The target is a NERD domain-containing protein from Pontibacillus.

Target sequence: MNSLTDNIKNWAKDTAGKVKQRLEEHAAYSKMKVEEVAEMVLNHESTEHKRHEYVGVVLHDYHLRLGDTDLLLETKGDKDLYILECKVIQRGHLIGEFQSWDKRKNVLDSMRVPAFIKERD

Starting nanobody, numbered sequentially rather than by an antibody scheme: EVQLVESGGGVVQPGGSLRLSCAASGFTIREKRMYWYRQAAGIERELIASILPSGSTNYVDSVKGRFTISRDNSENTMYLQMNSLRAEDTGLYYCATPGFRDYIFRLVWGQGTLVTVSS

Predicted starting complex, target first:
């Protein structure tokens, strides 16, 4: 049994528990480079992978579920894997997105992720 | 800068053994997929062995049971132990790992080390 989880349950019966939850939610994100997110997805043994071949184009879709978070990666090519898109979805909400073809959305190569994803390293 | 340097190649008789090394710099091999490829004259490079960050390994059938891929994270070095060598194992051996640039993962290669199996 995780002692931190037990302590949180005791605090949640308190009015101050709602304020703490808001502060924890505000601090619950971190940033990762798209390279780091993609390497995690590509190297993880639980990642589901589908390859799609069209005329002259090969696409790969990868999906990794960690806790309440889905990491989705799409790449092009077999020899070289060009990142087309990467998405971070927590409990059904899109919280981070990278699209290599959209220069306005890829300026810093960074994605918002739940903090626990970065801390697992 | 990601760099890979192979060593340990040489001339060996059929049935002999060699151990190849792949020293990595610019990254930690513990966190990366690592590969061994070989290339015989006039043929495209062939993937022969892989090791994942988890430690899982895979081999092509032609080397399974004879070759063993491993790594030493403290030395940041990957190895290929080659036993029961055959003439068809002759070739240039490369280690490789995915590099990342301009949103592309592309294999980074070493210079290769030559293995010659001849009587």
């Amino acid at each position: 049994m995780n002692s931190l989880t037990d302590n949180i349950k005791n605090w949640a019966k308190d009015t101050a528990g709602k304020v703490k939850q808001r502060l924890e939610e505000h601090a619950a994100y971190s940033k990762m480079k798209v390279e780091e997110v993609a390497e995690m997805v590509l190297n993880h043994e639980s990642t589901e992978h589908k390859r799609h071949e069209y005329v002259g184009v090969v696409l790969h879709d990868y999906h990794l579920r960690l806790g309440d978070t889905d990491l989705l990666l799409e790449t092009k090519g077999d020899k070289d894997l060009y990142i087309l898109e990467c998405k971070v979805i927590q409990r059904g909400h899109l919280i981070g997105e990278f699209q290599s073809w959209d220069k306005r959305k890829n300026v810093l190569d960074s994605m918002r992720v739940p903090a626990f994803i970065k801390e697992r390293d | 800068e990601v760099q890979l340097v192979e060593s340990g190649g040489g001339v060996v008789q059929p049935g002999g053994s060699l151990r190849l090394s792949c020293a990595a710099s610019g990254f930690t091999i513990r966190e990366k997929r690592m590969y061994w490829y070989r290339q015989a004259a006039g043929i495209e490079r062939e993937l022969i062995a892989s090791i994942l960050p988890s430690g899982s390994t895979n081999y092509v059938d032609s080397v399974k049971g004879r070759f063993t891929i491993s790594r030493d994270n403290s030395e940041n070095t990957m190895y290929l132990q080659m036993n029961s060598l055959r003439a068809e194992d002759t070739g240039l051996y490369y280690c490789a790992t995915p590099g990342f640039r301009d949103y592309i993962f592309r294999l980074v290669w070493g210079q290769g080390t030559l293995v010659t199996v001849s009587s």

All structures and binding effects described here are computed predictions, not measurements.

## Trial 1: R33->I

Binder R33, in CDR1, lies against target N43 and hydrogen-bonds to it. The R33->I variant is evaluated against the start, and the predicted verdict is detrimental. No reliable binding pose emerges, which suggests that the starting design depends on a polar contact that the isoleucine side chain cannot make.

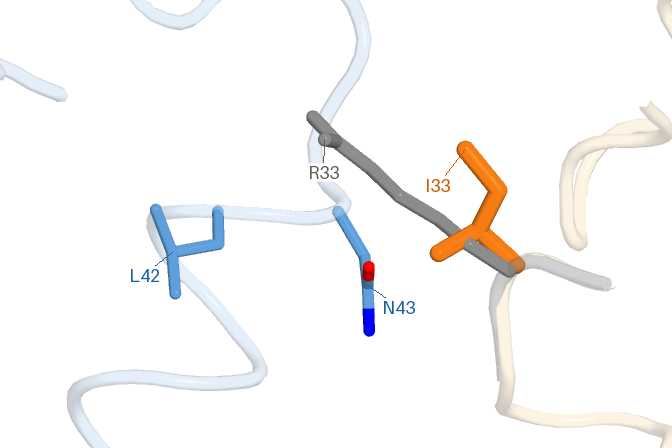
R33->I is overlaid on the earlier design's pose, with the old side chain gray, the new one orange, and target L42 and N43 blue. Dashes in these pictures mark polar contacts in a single prediction; the description keeps to bonds found in a majority of the models.

## Trial 2: L52->R and P98->Y

Neither binder L52 in CDR2 nor P98 in CDR3 touches the target consistently. With L52->R and P98->Y, the binder's predicted hold tightens, and both replacements are carried forward. R52 now meets target N43 and E45, while Y98 rests on target L81. Both plausibly extend the interface, one over polar surface and one over nonpolar surface, but their contributions cannot be separated.

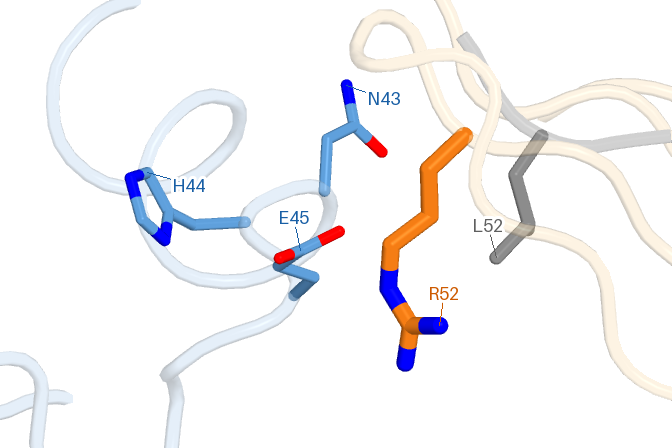
L52->R is shown with target N43, H44 and E45.

## Trial 3: Y103->K

Binder Y103, in CDR3, contacts target V34, Y82, F98, S100 and D109, hydrogen-bonds to D109, and pairs backbone to backbone with I83. The replacement is Y103->K, and its modelled effect is a looser hold than that of the best design so far. The variant cannot be placed with confidence. A flexible, charged lysine probably substitutes poorly for a ring among largely hydrophobic neighbors.

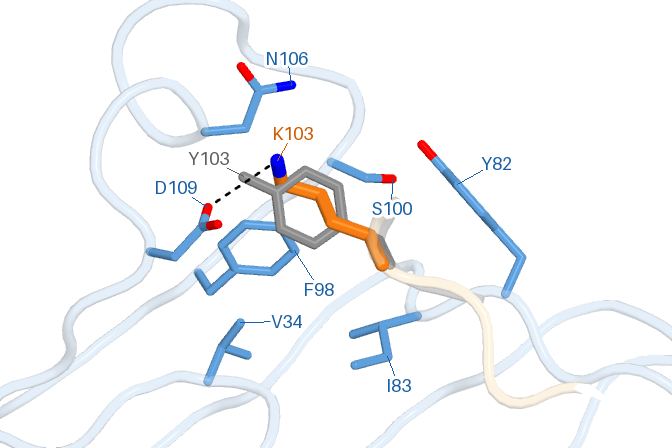
Y103->K is shown with target residues including V34, Y82, I83, F98 and D109.

## Trial 4: F105->Y

Binder F105, in CDR3, sits against target helix residues E35, A38, E39 and L42 and strand residue I83, while its backbone pairs with that of L81. The F105->Y variant is predicted to be strongly detrimental. It has no dependable pose. The added hydroxyl likely lacks room or a hydrogen-bond partner between helix and strand.

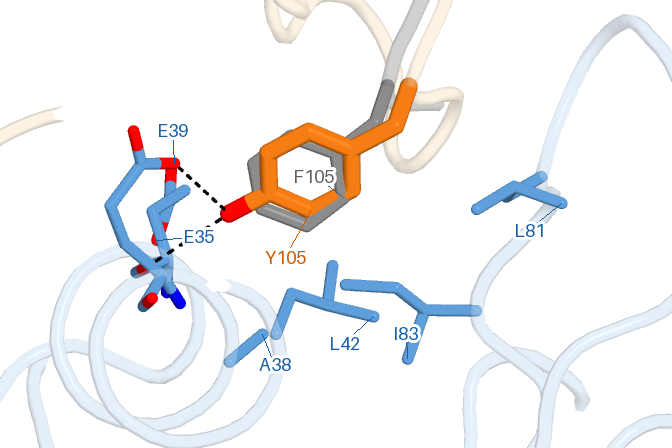
F105->Y is shown among target E35, A38, E39, L42, L81 and I83.

## Trial 5: Y98->Q

Binder Y98 rests on target L81. With Y98->Q, the computed hold is essentially unchanged, and the best design so far keeps tyrosine. Glutamine makes no persistent target contact, so the ring's contact with L81 appears to contribute little at this stage.

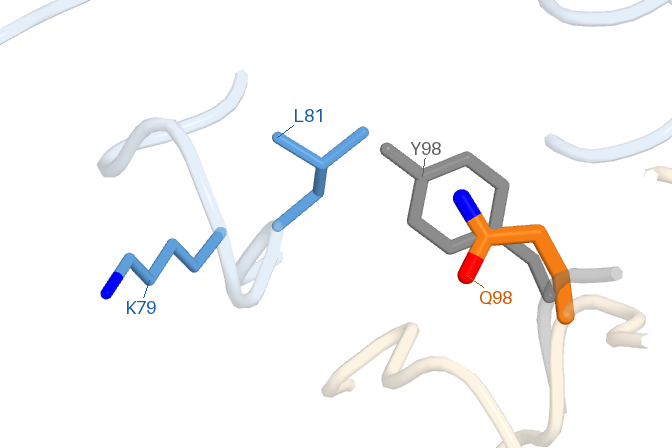
Y98->Q is shown beside target K79 and L81.

## Trial 6: Y103->I

The replacement Y103->I removes the binder ring that contacts target V34, Y82 and F98, together with its hydrogen bond to D109. The expected effect is a looser hold. No convincing pose is found. Taken with the lysine result, this suggests that the site favors tyrosine's shape or hydroxyl, and that hydrophobicity alone is insufficient.

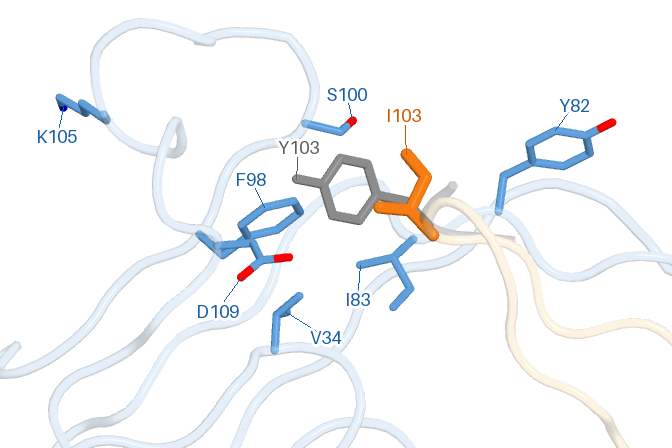
Y103->I is shown with target residues including V34, Y82, F98, S100 and D109.

## Trial 7: K32->R

Binder K32, in CDR1, forms a salt bridge with E39 on the target helix. For the K32->R variant, the computed verdict is strongly detrimental. Its placement is uncertain even though the charge is preserved. Arginine's broader guanidinium group may not fit where lysine's compact amine does.

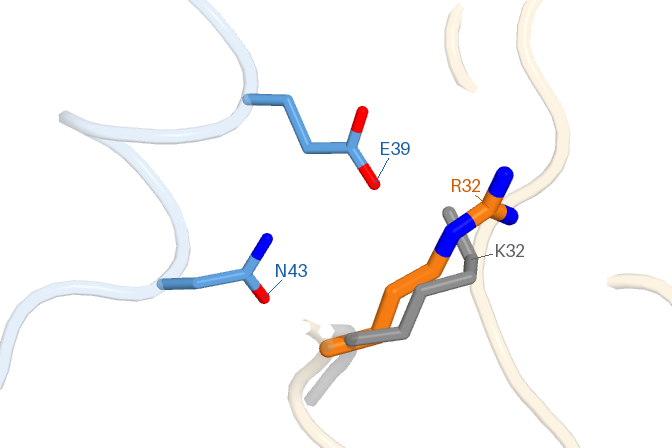
K32->R is shown with target E39 and N43.

## Trial 8: F100->L

Binder F100, in CDR3, lies against target E35 and I83. With F100->L, the predicted hold tightens greatly, and the replacement is kept. Leucine touches the same residues. Elsewhere, binder R33 gains hydrogen bonds to the backbone of target L42 and H44 and a backbone-mediated bond with N43, while binder F105 loses contact with target E35. The smaller side chain may let the nanobody settle more favorably against the helix.

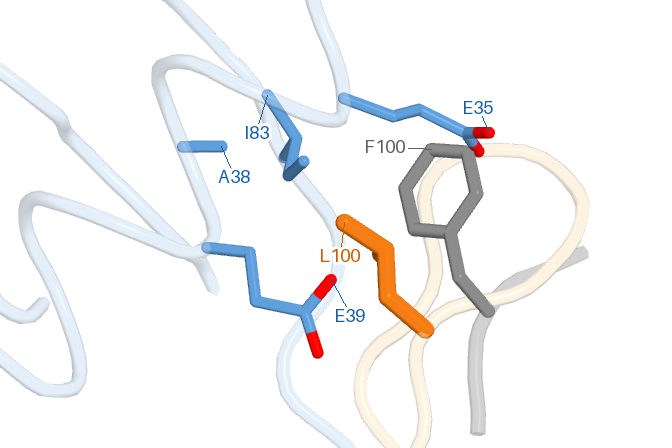
F100->L is shown with target E35, A38, E39 and I83.

## Trial 9: E31->K

Binder E31, in CDR1, only grazes target N43. The replacement is E31->K, and the modelled effect is a tighter hold, making this the best design so far. K31 brushes target N43 and D121. Such light contacts explain little, although reversing the charge may ease repulsion near the acidic D121.

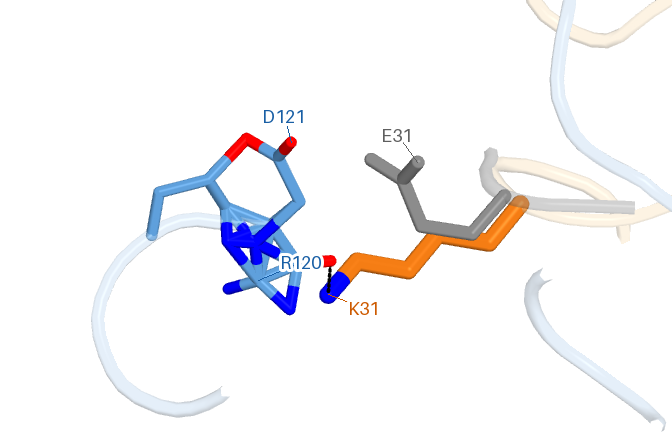
E31->K is shown near target R120 and D121.

## Trial 10: R33->D and I104->F

Binder R33 hydrogen-bonds with target N43 and the L42 backbone, while binder I104, in CDR3, leans on target Y82. The variant combining R33->D and I104->F is predicted to be highly detrimental. It yields no trustworthy pose. Aspartate may be unwelcome near an acidic surface, or phenylalanine may crowd the target strand, but neither effect is isolated.

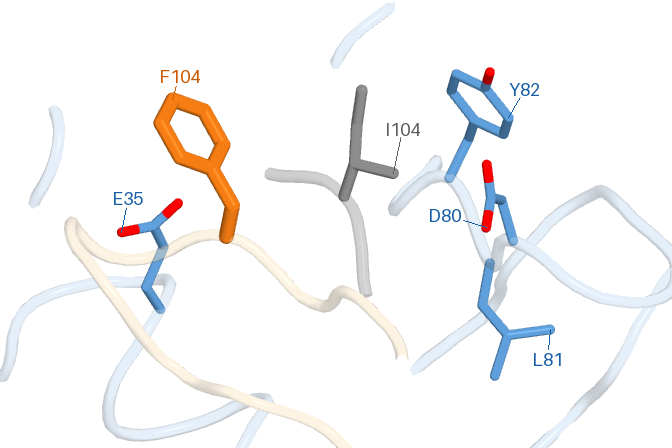
I104->F is overlaid on the earlier design's pose, with target E35, D80, L81 and Y82.

## Trial 11: D102->I

Binder D102, in CDR3, makes a backbone hydrogen bond to target E35. With D102->I, the computed hold loosens sharply. That bond survives, although binder R33 loses its bond to the target L42 backbone. The contacts do not readily explain so large a penalty; aspartate may help maintain the loop's shape.

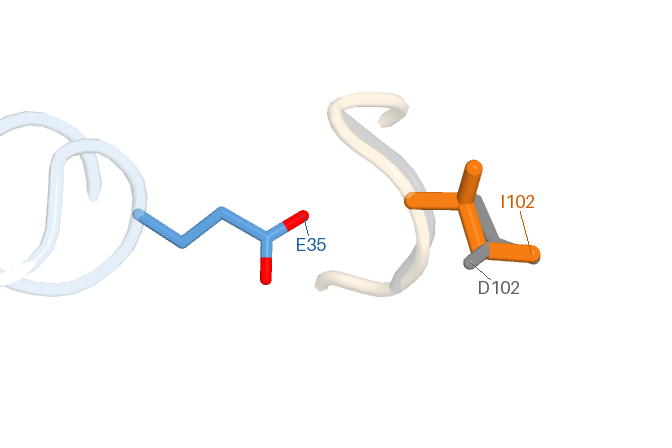
D102->I is shown beside target E35.

## Trial 12: K31->R and Y98->L

Binder K31 lightly touches target N43 and D121. Binder Y98 by now contacts target L42 and L81 and hydrogen-bonds to the K79 backbone. The replacements are K31->R and Y98->L, and their predicted effect is a much looser hold.

R31 forms a salt bridge with target D121, and binder I104 gains contact with target D80, but L98 only skims target L81. Binder R33 loses its bond to target L42 and its packing against N43, and binder L100 separates from target I83. These losses apparently outweigh the gains, though neither replacement can be blamed alone.

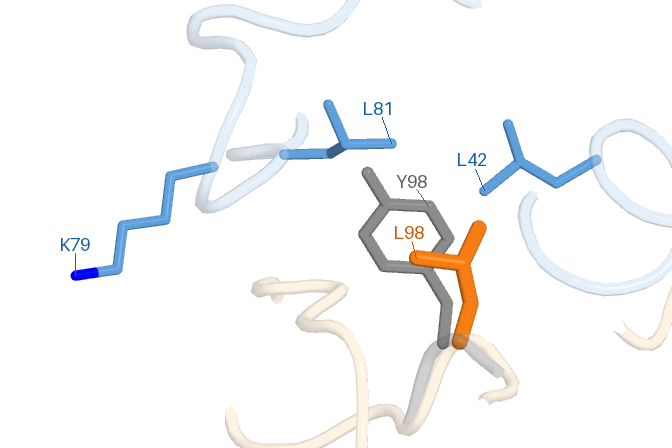
Y98->L is shown with target L42, K79 and L81.

## Trial 13: R33->K

Binder R33 lies against target N43, shares a backbone hydrogen bond with it, and also bonds to the L42 backbone. For the R33->K variant, the predicted verdict is inconsequential, and arginine stays. Lysine retains only the backbone bond to N43, suggesting that arginine's additional contacts are dispensable in this design.

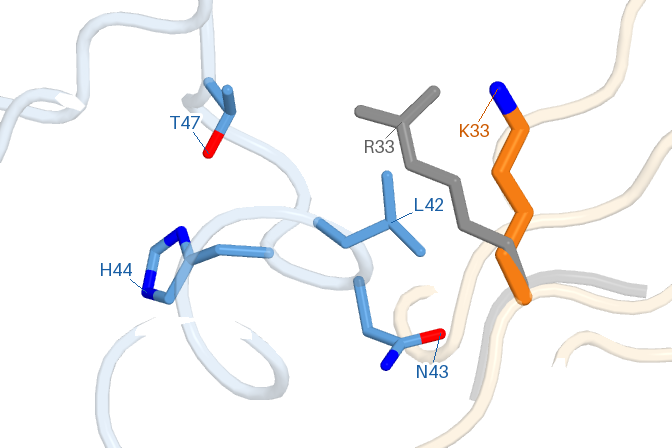
R33->K is shown with target L42, N43, H44 and T47.

## Trial 14: S54->G

Binder S54, in CDR2, touches and hydrogen-bonds to target loop residue E45. With S54->G, the modelled hold tightens, and glycine is carried forward. Binder G54 and G55 both now make backbone hydrogen bonds to E45. Glycine's flexibility probably lets the loop turn its backbone amides toward the carboxylate.

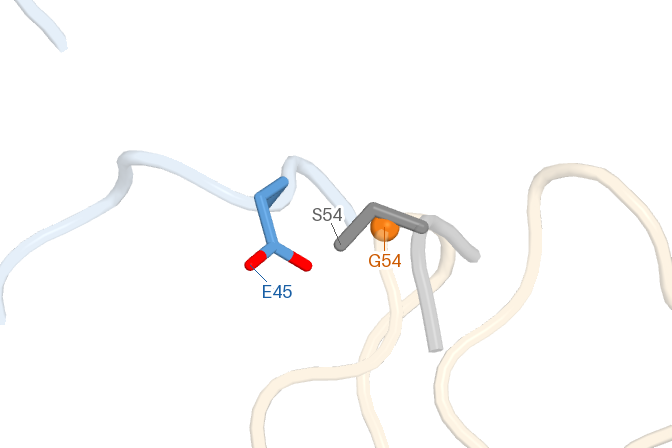
S54->G is shown beside target E45.

## Trial 15: Y98->R

The replacement Y98->R removes the binder tyrosine that rests on target L42 and L81 and bonds to the K79 backbone. Its computed effect is a looser hold. Arginine touches target L81 and bonds to the D78 and K79 backbones, but misses L42. Binder L100 gains contact with target E39, and binder L107 with target K79 and D80, while binder R33 loses packing against target N43 and its bond to H44. The interface seems to shift without the new contacts repaying those lost.

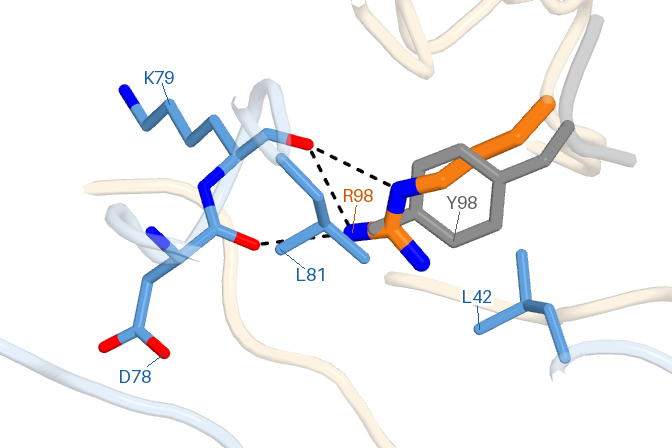
Y98->R is shown with target L42, D78, K79 and L81.

## Trial 16: L100->W

Binder L100 sits against target E35 and I83. The L100->W variant is computed to be severely detrimental. Tryptophan keeps both contacts, and binder Y37 and L107 reach the target loop at K79. However, binder R33 loses its bonds to the target L42 and H44 backbones, and binder Y98 leaves target L42. Since leucine also outperforms phenylalanine, bulky rings here probably disturb how the nanobody seats.

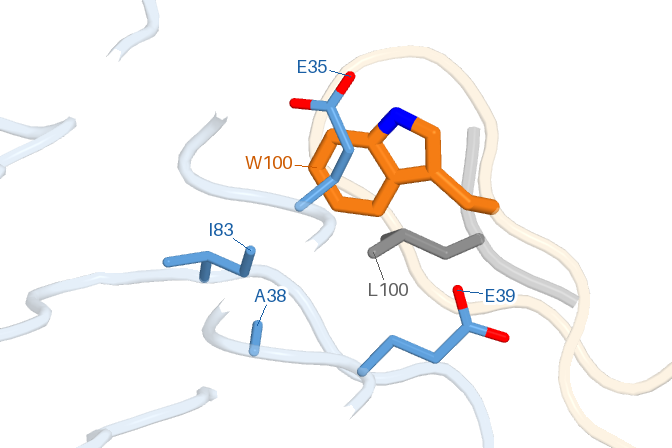
L100->W is shown with target E35, A38, E39 and I83.

## Trial 17: R33->I

In the best design so far, binder R33 bonds to the target L42 and H44 backbones and engages N43 through packing and a backbone hydrogen bond. With R33->I, the predicted hold is about the same, and arginine is retained. Isoleucine preserves both N43 interactions, while binder R52 moves its hydrogen bonds from the target E45 and T47 backbones to those of L42 and H44. This compensation may explain the contrast with trial 1, where the binder lacks R52.

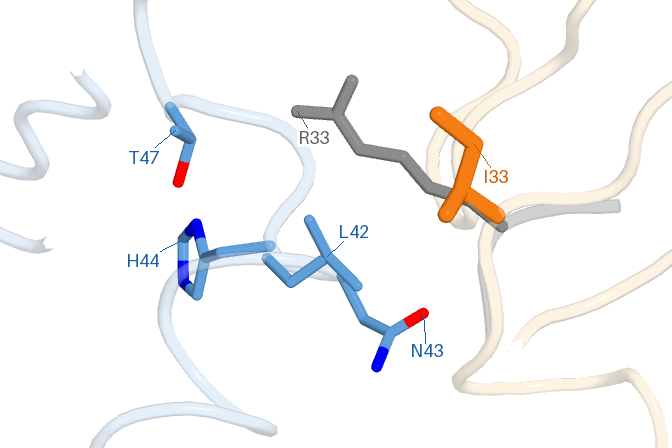
R33->I is shown with target L42, N43, H44 and T47.

## Final design and target preferences

The best design overall comes from trial 14 and carries E31->K, L52->R, S54->G, P98->Y and F100->L. It is predicted to bind far better than the start, with a confidently modelled interface.

Final sequence: EVQLVESGGGVVQPGGSLRLSCAASGFTIRKKRMYWYRQAAGIERELIASIRPGGSTNYVDSVKGRFTISRDNSENTMYLQMNSLRAEDTGLYYCATYGLRDYIFRLVWGQGTLVTVSS

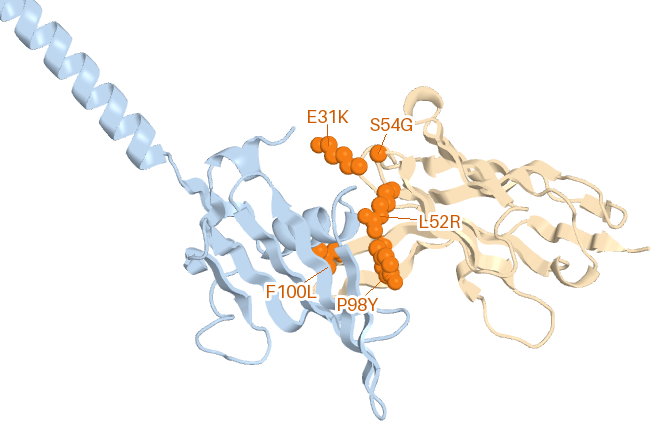
The final complex is shown with the target pale blue, the binder pale orange, and side chains that differ from the start as orange spheres.

The predictions favor a CDR3 whose backbone pairs with the target strand at L81 and I83 while its side chains cover the adjoining helix. On the binder, this calls for tyrosine at 103, phenylalanine at 105, leucine rather than a large ring at 100, and aspartate rather than isoleucine at 102. Tyrosine suits binder position 98 better than arginine, although glutamine matches it in an earlier design. Binder I104 contacts target Y82 and binder R106 forms a salt bridge with target D80, but neither is varied alone.

Around this core, the models favor complementing the target's acidic residues. Binder lysines at 31 and 32 form salt bridges with target D121 and E39, respectively, in the final complex, and binder G54 and G55 offer backbone bonds to target E45. Binder R33 and R52 donate hydrogen bonds to the target backbone from L42 to T47, with position 33 tolerating lysine or isoleucine in the later designs.

The predictions disfavor a hydroxyl on binder F105, lysine or isoleucine at 103, extra bulk at 100 and arginine at 32. Even conservative replacements can be costly at this interface, and added contacts do not by themselves mean tighter predicted binding.